Target, a SpoVT-AbrB domain-containing protein from Thermoproteaceae: MRRRGAVGFLVTELPYRVKVYSNFQVLIPASLVRALDIVNLRYVNITFRFNGVTETIEGARLLRTRHTDSRQFTIPKELREKYGIRPGDYIEIISIKPL

Starting design, an 81-residue minibinder: HLPTEDEVGDLAEVFVLEHYNDLLKLYYQTKNDKEFKAAFRKMMKEPKYSKEFKKTFSFASEEESKKIIDIMIDMFLEQMQ

Here is the predicted structure of the unmutated complex.
């Protein structure tokens, strides 16, 4: 048994713990995008938790890429500086809602 | 279990994101997309990247690996436009 495969294979529910990459982008795997029925959304409100603090990104832009239904969003400079969020850290996505 | 095409795409995207700063550096060190593609393929042969690629894509044949590398190039260049 191993659940140490790629992060996106088993994710269909929130909350979802995700790595912050070097460009401060966060990946929402294709399986989760489809499970939440957000494939067609361009902007959303994202609530996340980091180090026990809960915060909301209002009107987060969902970035698309070719070859997958995954989406990315960027942690705003304001929030990453306020909470000391750095590349390599993990955040927990609590909710993703339409505007 | 063998991954779906969507799952392969997600893995390729993660690989690109994990190395984003290295790819940006490579992009700005090359003069055009043609040179970037050649440099990217050469970079993927370096032990660090080759080892990580084989670990991530252990299910992939040699031909599938070439296609995955092409997908990664497409993903990165799309972000630069």
């Amino acid at each position: 048994m191993r659940r140490r495969g790629a992060v996106g294979f088993l994710v269909t529910e929130l909350p979802y713990r995700v790595k912050v990459y070097s460009n401060f982008q966060v990946l929402i795997p294709a399986s989760l995008v489809r499970a939440l029925d957000i494939v067609n959304l361009r902007y959303v409100n994202i609530t996340f938790r980091f180090n026990g603090v809960t915060e909301t990104i209002e009107g987060a832009r969902l970035l698309r890429t070719r070859h997958t239904d995954s989406r990315q969003f960027t942690i705003p400079k304001e929030l990453r500086e306020k909470y000391g969020i750095r590349p390599g850290d993990y955040i927990e996505i609590i909710s993703i809602k339409p505007l | 279990h063998l991954p779906t095409e969507d799952e392969v795409g997600d893995l390729a995207e993660v690989f690109v994101l994990e190395h984003y700063n290295d790819l940006l550096k490579l992009y700005y060190q090359t003069k055009n997309d043609k040179e970037f593609k050649a440099a990217f393929r050469k970079m993927m042969k370096e032990p660090k990247y080759s080892k990580e690629f084989k670990k991530t894509f252990s299910f992939a044949s040699e031909e599938e690996s070439k296609k995955i590398i092409d997908i990664m190039i497409d993903m990165f260049l799309e972000q630069m436009q």

The site spans target strands bearing Lys19, Tyr21, Gln25, Leu27 and Gln72, a helix bearing Ala30 and Arg34, and several loops, including Thr65 to Ser70. Helix 1 of the binder crosses all three elements, while helix 4 meets the target at Thr65 to His67. All structures and binding effects described here are computed rather than measured. Changes are always in the binder, and each variant is compared with the parent sequence, the best design up to that point.

With Glu7 changed to Met, the binder is predicted to bind about as strongly as the parent sequence. On helix 1, Glu7 only grazes target Phe9, whereas Met packs against it. A nonpolar side chain suits an aromatic neighbour, but this contact brings no evident advantage, and the change is not kept.

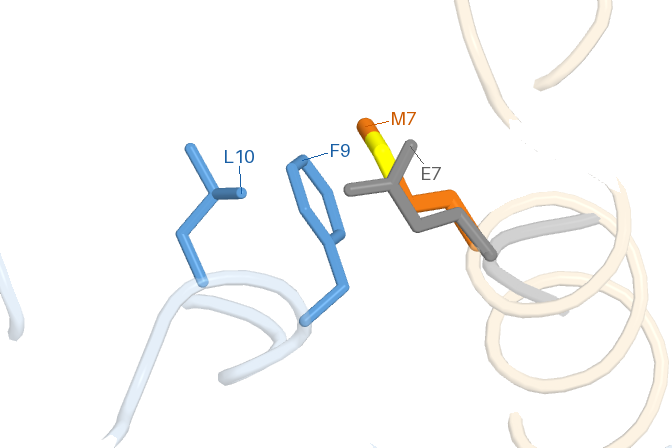
Glu7 to Met near target Phe9 and Leu10, with the old side chain gray, the new one orange and target residues blue. Each close-up shows one of several predicted models, with close polar atoms joined by dashes; only those that persist from model to model count as bonds in the text.

Given Glu7 to Asp and Asp10 to Thr, the variant is expected to roughly equal the parent sequence in binding. Asp7 lies loosely by target Arg4 and Ala6, and Thr10 gives up hydrogen bonds to target Thr68 and the Ala30 backbone. New packing by binder Val14, Leu17 and Asp74 may compensate. Neither change is retained.

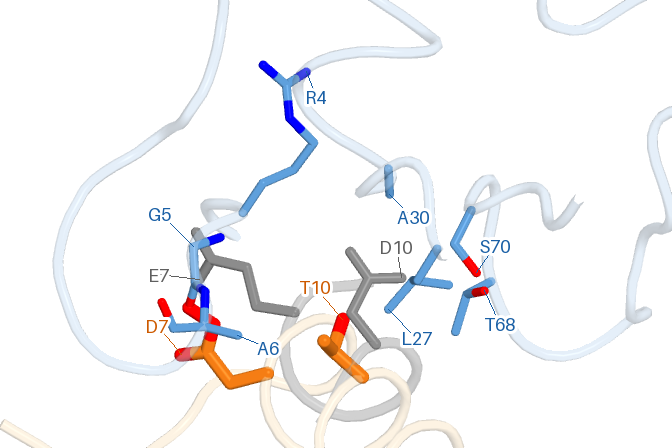
Glu7 to Asp and Asp10 to Thr, with target Arg4, Ala6, Leu27, Ala30 and Thr68.

For Leu17 to Trp, predicted binding is far worse than that of the parent sequence. Leu17, on helix 1, rests against target Tyr21, and the variant cannot be placed reliably on the target. The indole may be too large for this spot on the target's strands. Leu stays.

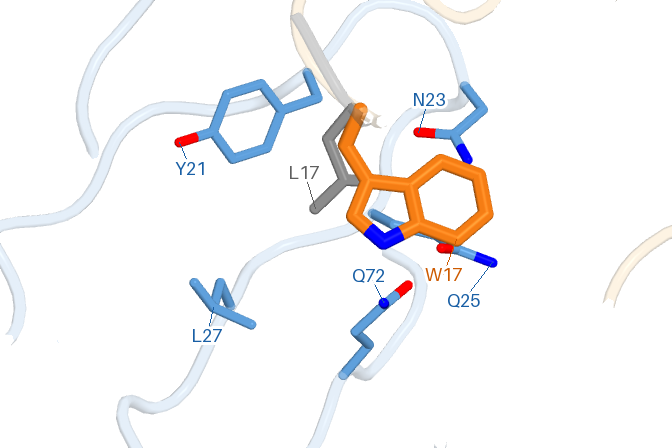
Leu17 to Trp, superimposed on the parent's pose, with target Tyr21, Gln25, Leu27 and Gln72.

Leu11 to His with Tyr20 to Phe counts as about neutral for predicted binding. Leu11 has no stable contact here, while His packs against target Ala6 and Phe9. Further along helix 1, Phe20 lacks the hydroxyl and loosens the contact with target Asn23. Gain and loss may cancel, and the parent sequence stands.

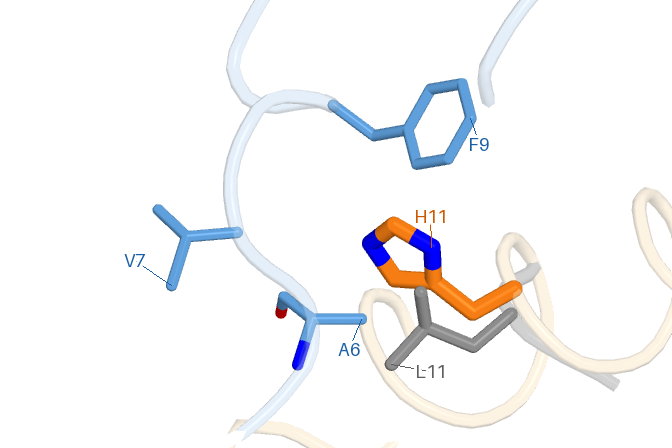
Leu11 to His beside target Ala6, Val7 and Phe9.

If Asp10 is changed to Ile and Glu18 to Lys, binding is predicted to be severely compromised. No reliable bound arrangement emerges. Ile cannot reproduce the side-chain hydrogen bonds of Asp10, and Lys puts a positive charge where Glu18 pairs with target Lys19. Either could be responsible, and both are dropped.

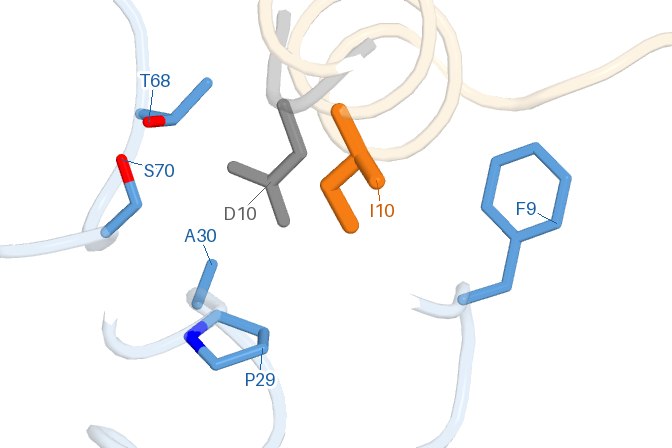
Asp10 to Ile among target Pro29, Ala30, Thr68 and Ser70.

With Leu17 to Tyr and Asn21 to Tyr, the binder is predicted to bind far more weakly than the parent sequence. Binder Asn21 only brushes target Ser22 beforehand, and the variant's placement is uncertain. The result resembles that for Trp17, consistent with a poor fit for aromatic rings there, although the second change may contribute. Neither is kept.

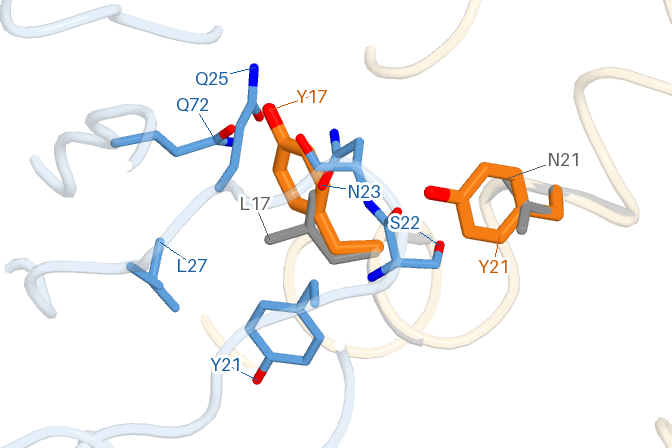
Leu17 to Tyr and Asn21 to Tyr, superimposed on the parent's pose, with target Tyr21, Ser22, Gln25 and Leu27.

Given Leu11 to Glu and Glu18 to Arg, the variant is expected to fall far short of the parent sequence in binding. Its contacts cannot be assigned with confidence. Charge reversal again removes the acidic partner of target Lys19 and may repel it, while Glu11 brings a charge near nonpolar target residues. Both changes are discarded.

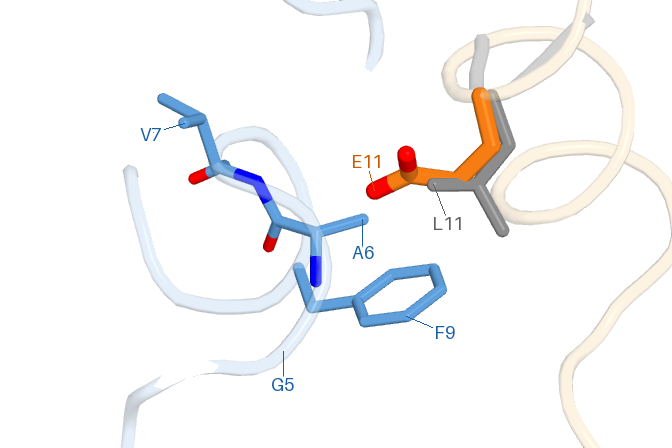
Leu11 to Glu, superimposed on the parent's pose, with target Gly5, Ala6, Val7 and Phe9.

For Glu13 to Ala, predicted binding is better than that of the parent sequence. Glu13, in mid-helix 1, packs against target Leu27 and hydrogen bonds to Ser70 and Gln72, whereas Ala makes only glancing contacts. However, binder Asp10 now bonds to target Ser70, and binder Leu17 reaches target Leu27. The small side chain plausibly lets its neighbours settle in and avoids the cost of partly burying a carboxylate. Ala13 is carried forward.

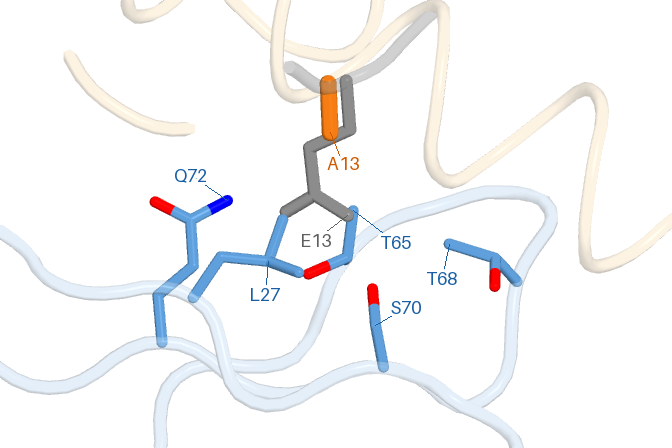
Glu13 to Ala facing target Leu27, Thr65, Ser70 and Gln72.

Glu5 to Lys with Tyr28 to Arg counts as a gain for predicted binding. Both lie on helix 1, where position 5 skims target His67 before and after, and position 28 has no lasting contact. The contacts do not explain the result, and neither change can be credited alone. Both enter the parent sequence.

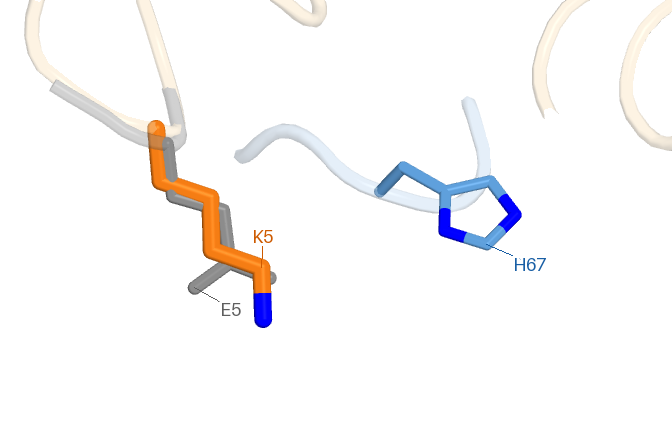
Glu5 to Lys near target His67.

If Gly9 is changed to Asn and Gln79 to Leu, binding is predicted to weaken. On helix 1, Asn9 turns a marginal contact with target His67 into packing and a hydrogen bond to its backbone. On helix 4, Leu79 loses the hydrogen bond to target Gln72, and binder Asp6 also loses its bond to the target Asp69 backbone. These losses may outweigh the gain, and the pair is set aside.

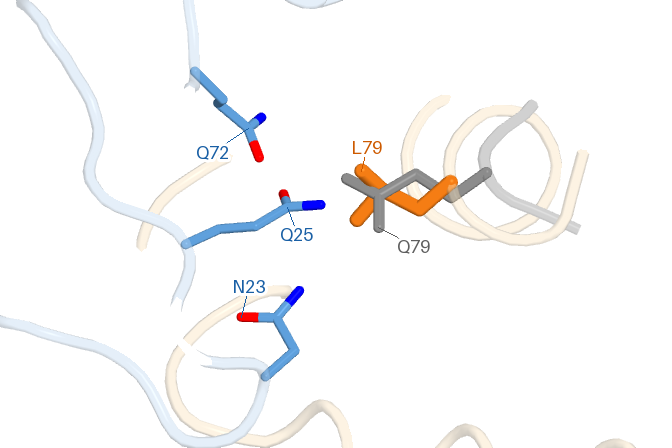
Gln79 to Leu with target Asn23, Gln25 and Gln72.

With Val14 to Ala and Glu52 to Ser, the binder is modelled to bind about as strongly as the parent sequence. Ala14 gives up most of valine's packing against target Tyr21, perhaps offset by new contacts from binder Asp10 and Leu17. Position 52, on helix 3, has no steady partner in the target with either residue. The parent sequence is unchanged.

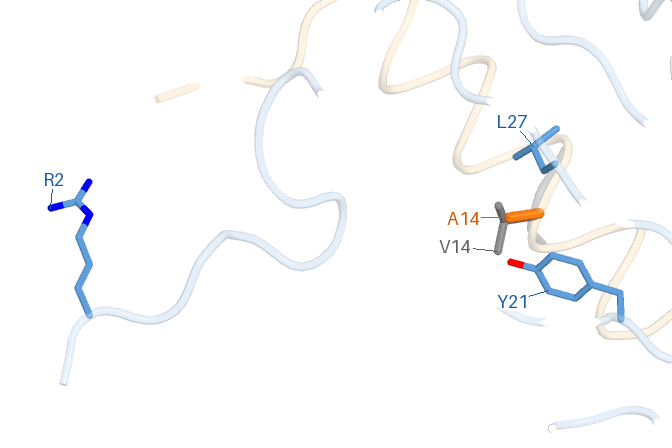
Val14 to Ala with target Arg2, Tyr21 and Leu27.

Given Glu18 to Asp and Ile71 to Leu, the variant is expected to fall well below the parent sequence in binding, a large loss. Asp18 still pairs with target Lys19 and lies against Tyr21, and Leu71 still meets target His67. Yet binder Asp74 and Glu78 lose their hydrogen bonds to target His67 and the Arg66 backbone, respectively. A shorter acid or different branching may shift helix 4, so even conservative changes can act at a distance. Neither is retained.

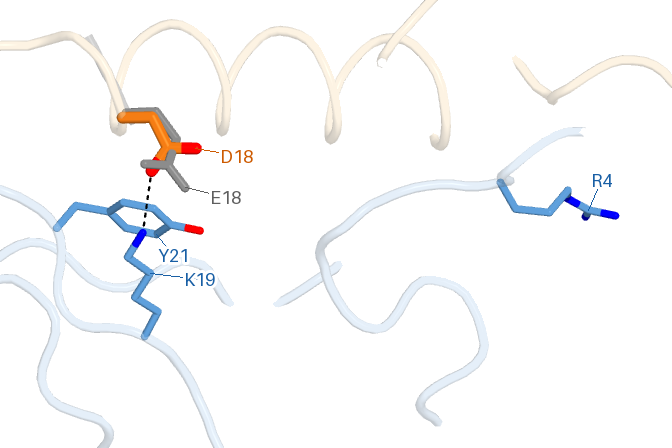
Glu18 to Asp with target Arg4, Lys19 and Tyr21.

For Leu11 to Glu with Tyr20 to Gly, computed binding is worse than that of the parent sequence. Leu11 now packs against target Phe9, and Glu exchanges this for contact with target Gly5 and a bond to the Ala6 backbone. Gly20 trades packing against target Asn23 for a backbone hydrogen bond to Ser22. Lost nonpolar contact and glycine's low helix propensity are possible causes. The variant is dropped.

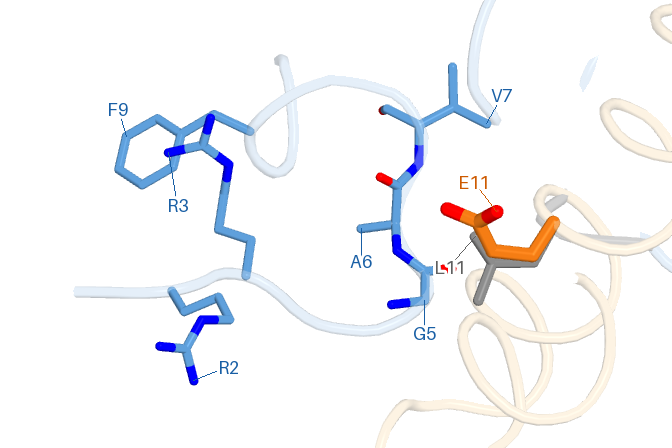
Leu11 to Glu alongside target Gly5, Ala6, Val7 and Phe9.

Asp6 to His with Tyr20 to Gln counts as an improvement in predicted binding. Asp6 forms a salt bridge with target Arg34 but sits near the like-charged target Asp69. His loses that bridge, keeps the hydrogen bonds, and packs against target Ala30, Arg34, Thr68 and Asp69. Gln20 replaces packing against target Asn23 with a hydrogen bond. Relief of repulsion and the pairing of two amides may each help, but their effects are not separated. Both are carried forward.

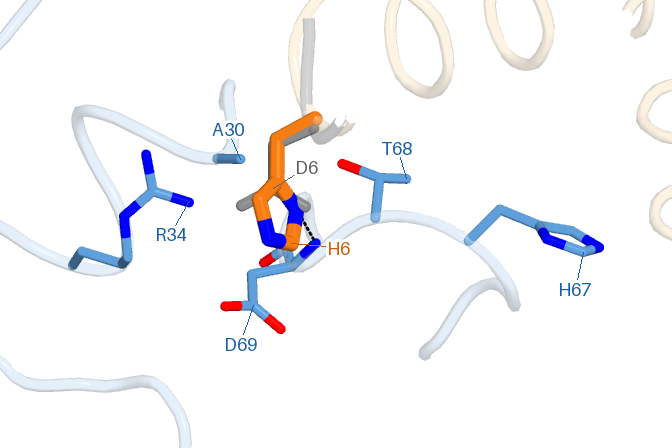
Asp6 to His among target Ala30, Arg34, Thr68 and Asp69.

If Leu11 is changed to Met and Leu17 to Ile, binding is expected to be greatly impaired. Met11 keeps contact with target Phe9 but loses Val7. Ile17 keeps target Tyr21 and Gln72 but loses Gln25 and Leu27. This suggests that side-chain shape matters as well as hydrophobicity at one or both positions. Both leucines stay.

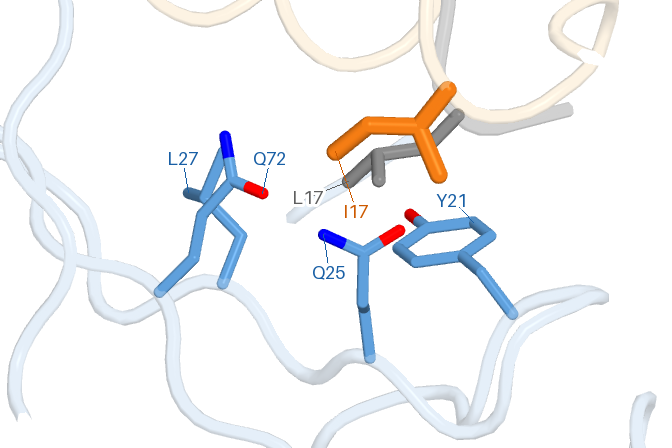
Leu17 to Ile with target Tyr21, Gln25, Leu27 and Gln72.

With Leu11 to Phe and Met75 to Thr, the binder is predicted to bind far more weakly than the parent sequence. Phe11 only grazes target Phe9, where Leu packs against both Val7 and Phe9. On helix 4, Met75 spans target Thr65 and His67, while the shorter Thr scarcely reaches His67. Binder His6 and Glu78 also lose some packing. Looser contact along both helices may account for the drop, and neither change is kept.

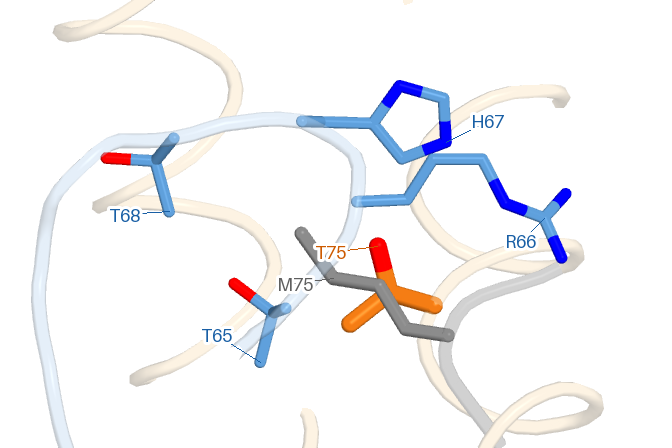
Met75 to Thr beside target Thr65, Arg66, His67 and Thr68.

The best design carries Glu5 to Lys, Asp6 to His, Glu13 to Ala, Tyr20 to Gln and Tyr28 to Arg. It is predicted to bind far better than the starting design, with a confidently modelled interface.

Final sequence: HLPTKHEVGDLAAVFVLEHQNDLLKLYRQTKNDKEFKAAFRKMMKEPKYSKEFKKTFSFASEEESKKIIDIMIDMFLEQMQ

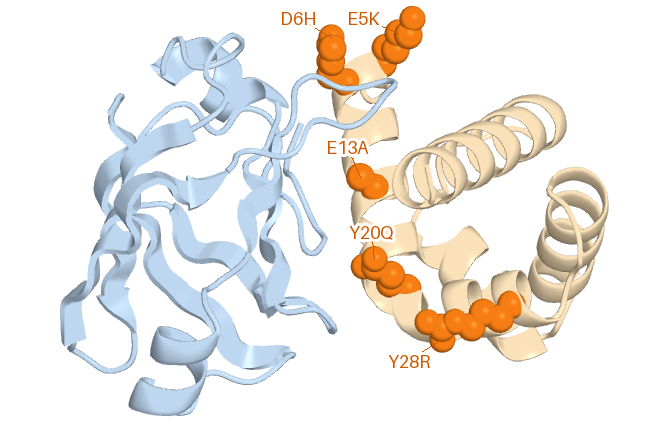
The final complex, with the target pale blue, the binder pale orange and side chains that differ from the start as orange spheres.

The predictions favor a binder whose helix 1 places Leu17 against target Tyr21, Gln25, Leu27 and Gln72, and Glu18 opposite target Lys19. They favor a small Ala at position 13, the only gain isolated by a single change, with Asp10 nearby to hydrogen bond to target Ala30, Thr68 and Ser70. In the best design, Leu11 covers target Val7 and Phe9. His6 beside target Asp69 and Gln20 beside target Asn23 are favored as a pair, as are Lys5 and Arg28, which make little or no contact. Helix 4 engages the target's Thr65 to His67 loop through nonpolar Ile71 and Met75 and acidic Asp74 and Glu78, both of which pair with target Arg66. Binder positions 7 and 14 appear more tolerant.

The predictions argue most directly against Trp at binder position 17. On the evidence of paired changes, they also disfavor Tyr or Ile there, a reversed charge or shorter acid at 18, Gly at 20, and combinations that cost helix 4 its packing or hydrogen bonds at that target loop.